# Reshaping a nanobody against SurE

The target is the 5'/3'-nucleotidase SurE from Gammaproteobacteria.

Target sequence: MRILLTNDDGYHAPGLKVLEAIAATISDDVWIVAPADEQSGAGHSLTLSRPIRVRNHGDKRYAVAGTPTDAVMMALAKIMKGTPPDLILSGVNRGANLA

Starting nanobody, numbered sequentially along the chain: QVQLVESGGRLVQTGGSLRLSCAASGDTSSIDIVGWFRQAPGKEREFVAAIVLGVGFSYYADSVAGRFTISRDNAKNTVALQMNSLKPEDTAIYYCAADSDEGLDIDLDYWGQGTQVTVSS

Backbone model:
């Protein structure tokens, strides 16, 4: 089972580490794609009006320069293109299923 | 290279509905994301909606959420924007845009010429 982990609080937030530990109990195929820094106040806006950059930290871990929505978009469109997640877990707001 | 052409813009009354279409041609195999933007007179261009073509994931600006629906038609190589419950503030030129290339960055390099939507009271 392929799991995508994200959040509103950013790549370095402690809650993401907790979410990662939980996901590891049910899957060996866990990907982390989250905003590079805390953007919860602007987290529901999409910023496609300018390029969205990503930093690859290795081990299926990526930090995206943008909003939480930008991070999910980057994960689905580019990072995990052709191999989409079966499950998306968010550490703050809610999980989402792919349509 | 990719060309995008919007169509379907016209005058409608408040509360009405309208369907816009974005037709893509050329080397379309590299397109992963299609978005709709709009620009009203005297305002900056703003995001409306986007779709990830591979998985069908879509996202909307708060101002249009619940009223607009973005969708794709793979058979026609088009992306549509269904606009319901239209308001005068939806009046704008609507543009479709697509990402440009391979790699991990998202950059909307291809833009159509726009289609005018006017919502009268």
């Amino acid at each position: 089972m392929r799991i995508l982990l994200t959040n509103d609080d950013g790549y370095h937030a402690p809650g993401l580490k907790v979410l990662e530990a939980i996901a590891a109990t049910i899957s060996d195929d866990v990907w982390i794609v989250a905003p590079a820094d805390e953007q919860s106040g602007a987290g529901h806006s999409l910023t496609l009006s300018r390029p969205i950059r990503v930093r690859n930290h290795g081990d299926k871990r990526y930090a995206v320069a943008g909003t939480p929505t930008d991070a999910v978009m980057m994960a689905l469109a580019k990072i995990m293109k052709g191999t989409p997640p079966d499950l998306i877990l968010s550490g703050v707001n809610r999980g989402a299923n792919l349509a | 290279q990719v060309q995008l052409v919007e169509s379907g813009g016209r005058l409608v009354q408040t509360g009405g509905s309208l369907r816009l279409s974005c037709a893509a041609s050329g080397d379309t195999s590299s397109i992963d994301i299609v978005g709709w933007f709009r620009q009203a007179p005297g305002k900056e261009r703003e995001f409306v909606a986007a779709i990830v073509l591979g998985v069908g994931f879509s996202y909307y600006a708060d101002s249009v959420a619940g009223r607009f629906t973005i969708s794709r038609d793979n058979a026609k190589n088009t992306v549509a924007l269904q606009m319901n419950s239209l308001k005068p503030e939806d009046t704008a030129i609507y543009y479709c845009a697509a990402d440009s290339d391979e790699g991990l960055d998202i950059d909307l390099d291809y833009w159509g010429q726009g289609t005018q939507v006017t919502v009268s009271s």

All structures and binding effects here were computed rather than measured, and they could be mistaken.

## CDR3 and the target's L48–P51 loop

The first candidate carried D107N/L108S in the binder's CDR3, where D107 lay against the target's P51 and L108 against its L48. Grafting the pair onto the starting template greatly loosened its predicted grip. The variant could not be placed reliably, so its contacts were unknown. Losing leucine's hydrophobic bulk may have mattered, but this pair alone could not show that.

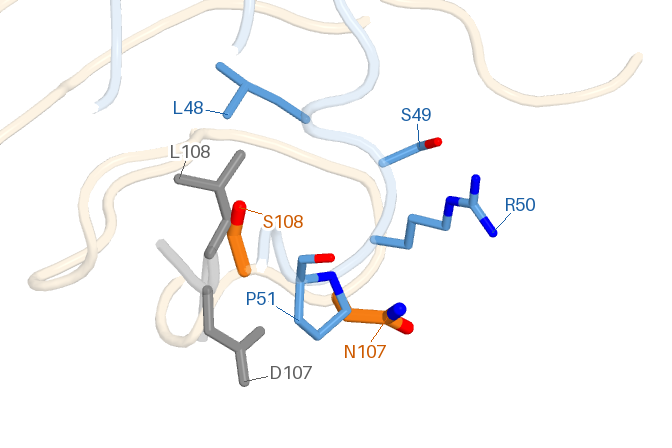
D107N/L108S, laid onto the earlier design's pose near target L48 and P51, with old side chains gray, new ones orange and target residues blue. Only one of the repeated predictions is pictured each time, with dashes for its possible hydrogen bonds; the text follows the consensus of the predictions, so the two can differ.

## CDR1, CDR2 and the helical face

I33M replaced a CDR1 isoleucine that touched the target's M73 and A77. The binder bearing it was predicted to underperform the template. Again no trustworthy pose emerged, though a longer, more flexible side chain may have fitted poorly against the helix.

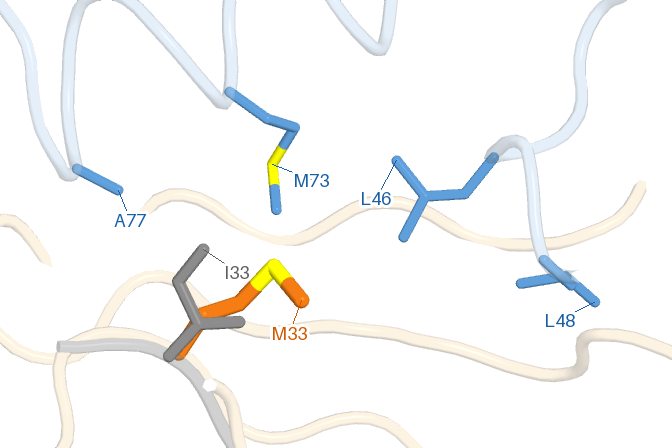
I33M beside target M73 and A77.

F57W changed a CDR2 phenylalanine resting on the target's V72 and L76. In this variant, the modelled interaction was strengthened. Tryptophan kept those partners and also reached T69 and M73, so its broader ring probably covered more of the largely hydrophobic helix face. Elsewhere, binder F47 gained target L48, while binder V52 lost M73. F57W entered the template.

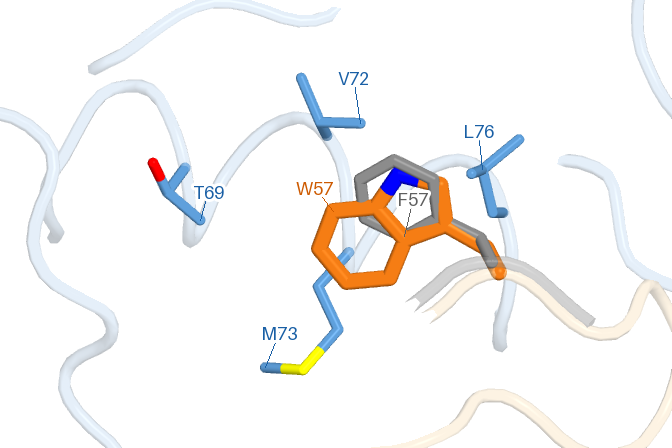
F57W with target T69, V72, M73 and L76.

## Acidic positions in CDR3

D107N, this time alone, removed the charge beside the target's P51. The complex was predicted to bind about as tightly as the template, which stayed as it was. Asparagine only grazed P51. The charge seemed dispensable, pointing to L108S as the likelier cause of the earlier loss.

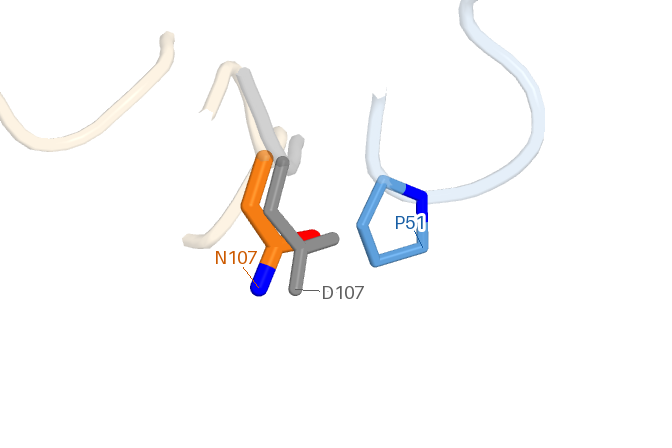
D107N next to target P51.

D99T replaced an aspartate that formed a salt bridge with the target's K78. Grafting it onto the template loosened the computed grip. Threonine made no lasting target contact, and although binder Y59 gained contact with target H44, that apparently did not make up for the missing charge pair.

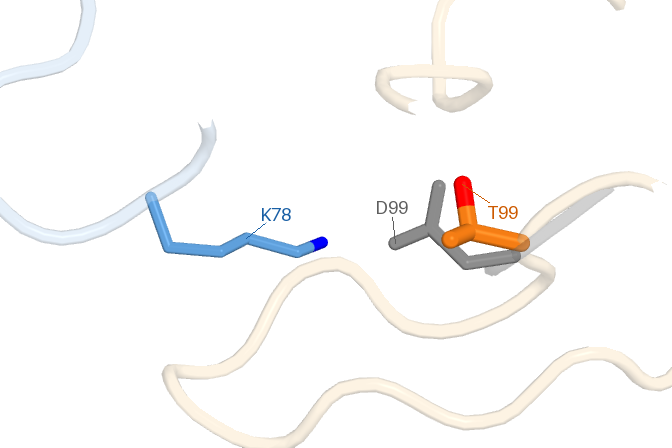
D99T and target K78.

## Around CDR1 and CDR2

In I33P/Y59I, the outgoing isoleucine touched the target's M73 and A77, while the CDR2 tyrosine hydrogen-bonded to the backbone of H44 and leaned on L46 and T69. The binder bearing both underperformed the template in the predictions. P33 kept only M73, and I59 only T69. Binder V52 regained M73, but binder D32 lost its salt bridge to K78 and its close contact with K78 and K81. Proline may have disturbed its neighbor, though the two replacements could not be judged separately.

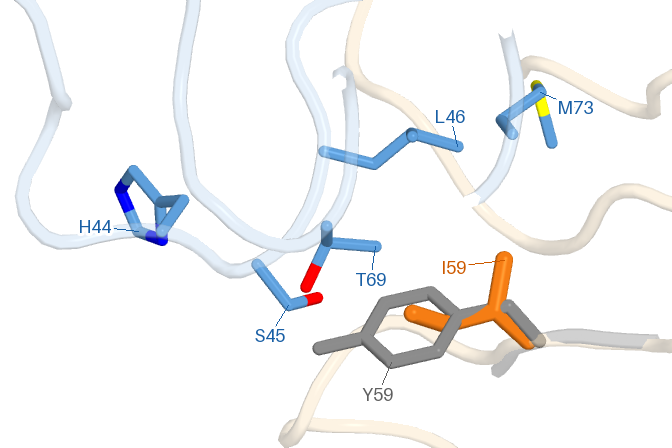
Y59I near target H44, L46 and T69.

S29D added a charge at a CDR1 position with no steady target contact. The predicted interaction was preserved. Aspartate found no partner either, which likely explained the lack of effect, and the template kept serine.

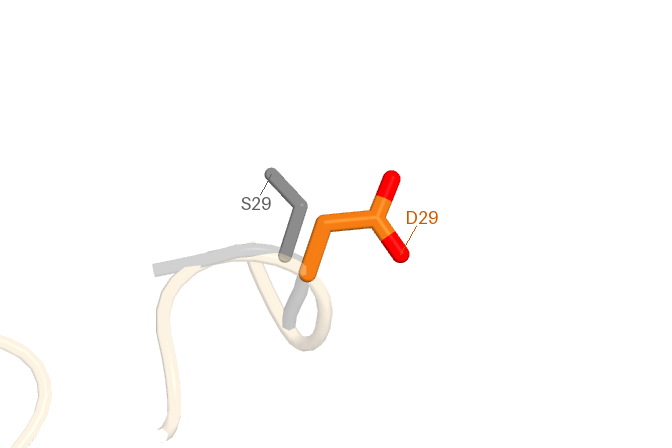
S29D, with no target residue close enough to be drawn.

## CDR3 beside I52 and R53

I106Y replaced a residue that nestled among the target's I52, M73, M74 and K78 and shared a backbone hydrogen bond with I52. The complex was expected to bind about as tightly as the template. Tyrosine kept that bond and all those neighbors except K78, reached L48 and P51, and hydrogen-bonded to L48's backbone. Binder D105 also gained a hydrogen bond to the backbone of target V54, but binder D32 and L104 lost their packing against K78. Gains and losses may have cancelled, and isoleucine stayed.

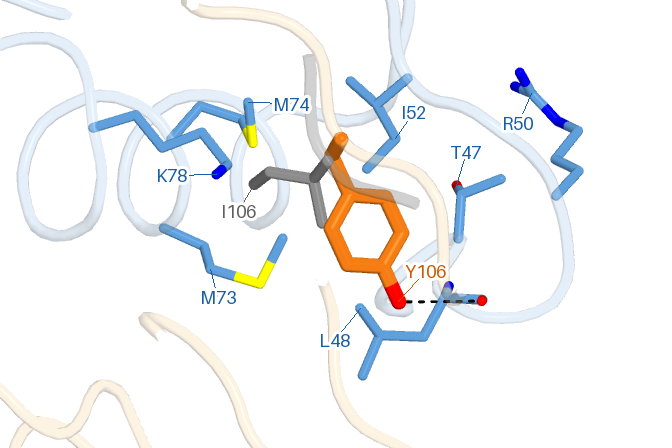
I106Y among target L48, I52, M73, M74 and K78.

D105V replaced an aspartate that, in the current template, lay against the target's R53 and formed a salt bridge with it. Grafting it in improved the predicted grip. Valine only brushed P51, I52, R53, M74 and K78, so the contacts did not explain the gain. Perhaps a β-branched residue favored an extended backbone beside I106, or cost less to pull away from water. D105V was carried forward.

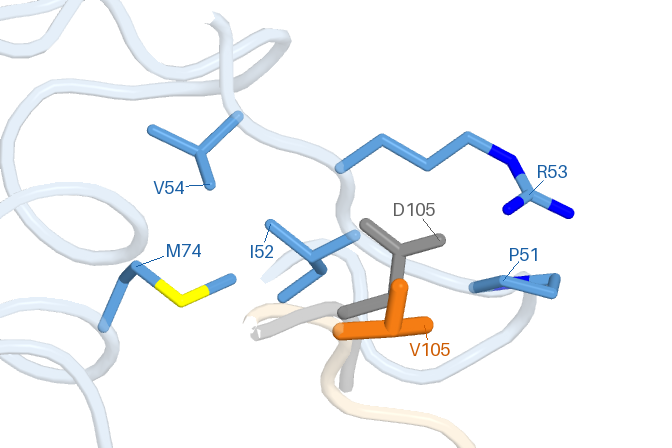
D105V near target P51, I52, R53, V54 and M74.

## The target's helix from M73 to I79

I33V shortened the binder side chain touching the target's M73 and A77. This candidate was predicted to perform like the template and was not adopted. Valine held on to M73 alone, suggesting that the A77 contact contributed little.

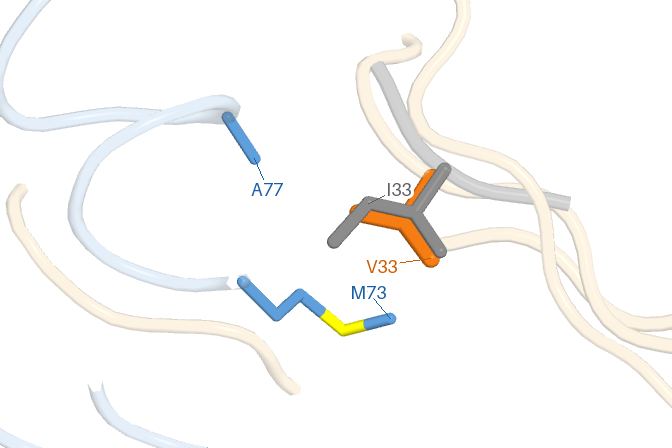
I33V beside target M73 and A77.

D99Q put a longer, neutral amide in place of the aspartate paired with the target's K78. The modelled interaction was weakened. Glutamine made only glancing contact with the lysine. Together with the threonine result, this suggested that the negative charge mattered more than polarity or reach.

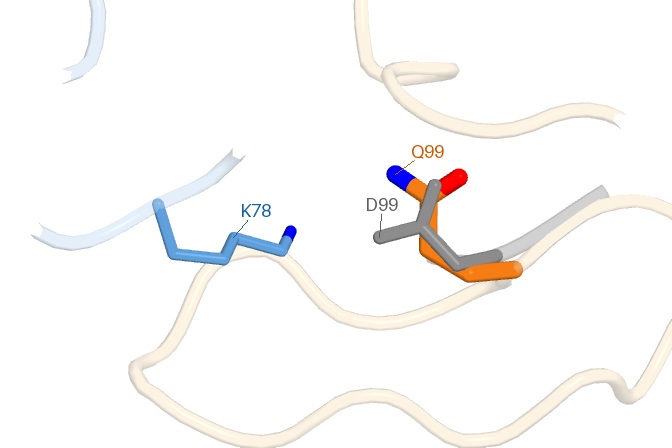
D99Q and target K78.

L104W enlarged a CDR3 residue seated against the target's V54, Y62, K78 and I79. The complex was predicted to bind less tightly than the template. Tryptophan reached N56 and retained the others except K78. The rigid ring may have been too bulky to sit where leucine did.

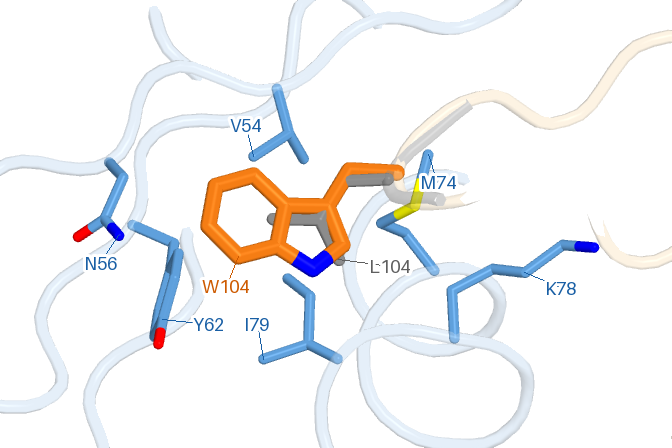
L104W among target V54, N56, Y62, K78 and I79.

## The target's H44–P51 loop and its neighbors

D107N, beside the target's P51, came up again on the template containing V105. Grafting it in left the computed grip essentially unchanged. Asparagine rested on P51 as aspartate had, probably because the two are so similar in shape. It was not kept.

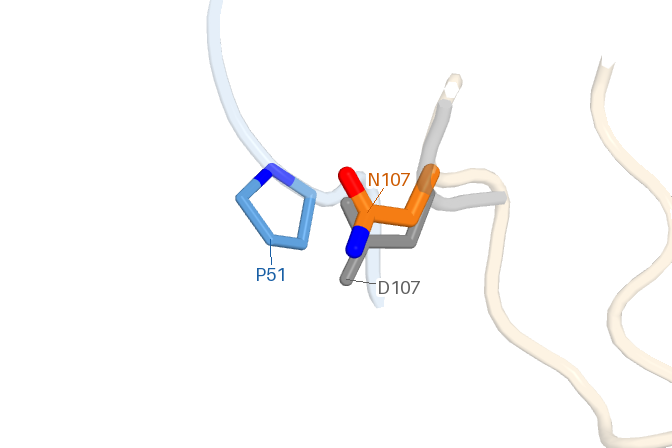
D107N against target P51.

A50I/S58A changed two CDR2 residues: A50 lightly touched the target's L46, L48 and M73, and S58 had no persistent contact. The binder bearing both was predicted to perform like the template. I50 settled against L46 and M73, A58 stayed out of contact, and binder L108 lost L48. One hydrophobic contact may simply have been traded for another, and neither replacement was retained.

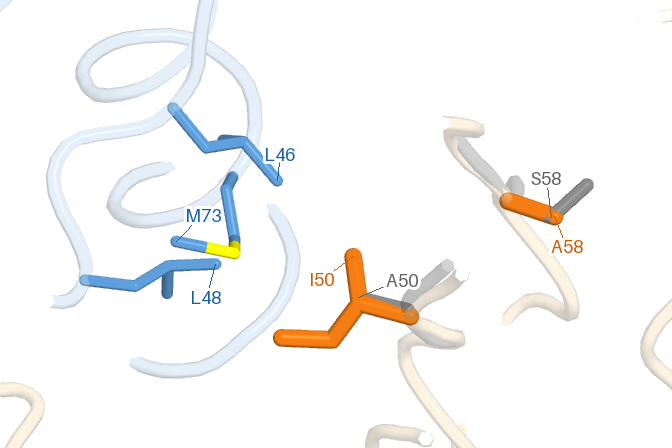
A50I/S58A near target L46, L48 and M73.

I33V/Y59T shrank both the isoleucine on the target's M73 and A77 and the tyrosine that touched L46 and T69 and hydrogen-bonded to H44's backbone. The predicted interaction was strengthened. V33 kept only M73, T59 kept only T69, and binder F47 lost L48, so the contacts offered no clear explanation. Since I33V alone had been neutral on this same template, Y59T probably drove the gain, perhaps by relieving crowding near the loop. Both entered the template.

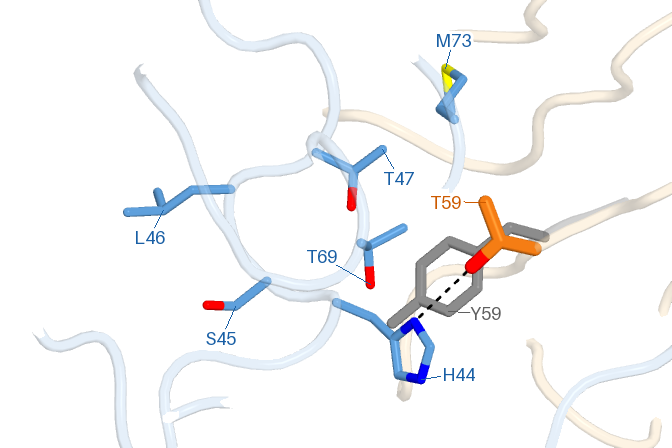
Y59T near target H44, L46 and T69.

D107N was then applied to this updated template, where aspartate still touched the target's P51. The complex was expected to bind about as tightly as before. Asparagine preserved the contact, again implying that charge mattered little here, and D107 remained.

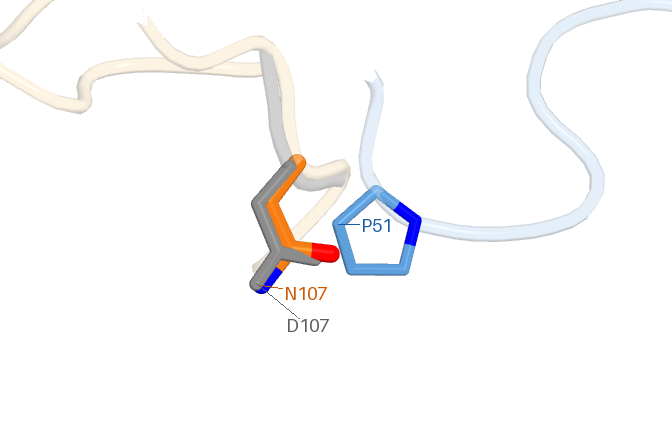
D107N alongside target P51.

## The assembled interface

The best design carried I33V/F57W/Y59T/D105V. It was predicted to bind far better than the starting nanobody, and its interface was modelled with confidence.

Final sequence: QVQLVESGGRLVQTGGSLRLSCAASGDTSSIDVVGWFRQAPGKEREFVAAIVLGVGWSTYADSVAGRFTISRDNAKNTVALQMNSLKPEDTAIYYCAADSDEGLVIDLDYWGQGTQVTVSS

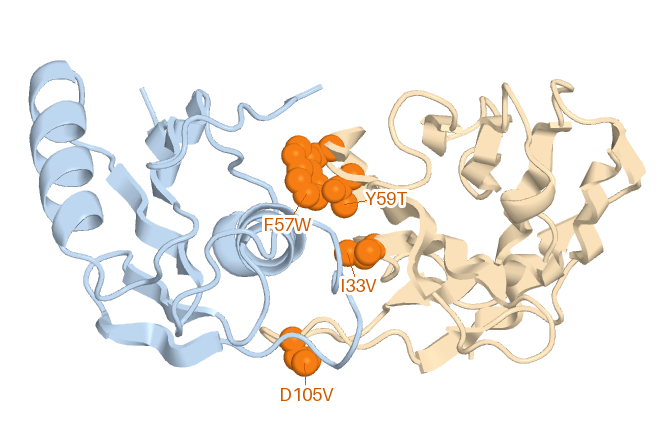
The whole final complex, with the target pale blue, the binder pale orange and the side chains that differ from the start as orange spheres.

## What SurE wants from a binder

The predictions favored hydrophobic cover for the target's V72, M73, L76 and A77. Tryptophan served better than phenylalanine at binder position 57, and compact valine or isoleucine suited position 33. Binder V52 and V55 completed that cover but were never varied.

The target's K78 appeared to need an acidic partner at binder position 99, while binder D32 paired with both K78 and K81. In CDR3, the predictions favored leucine over tryptophan at 104 and valine over aspartate at 105, so not every salt bridge was worth keeping. Position 106 accepted isoleucine or tyrosine, each with a backbone hydrogen bond to target I52. Position 107 tolerated aspartate or asparagine, and threonine seemed preferable to tyrosine at 59.

The predictions argued against neutralizing D99, putting methionine at 33, enlarging L104 to tryptophan and combining I33P with Y59I. Less directly, they also warned against serine at binder position 108, where leucine met the target's L48.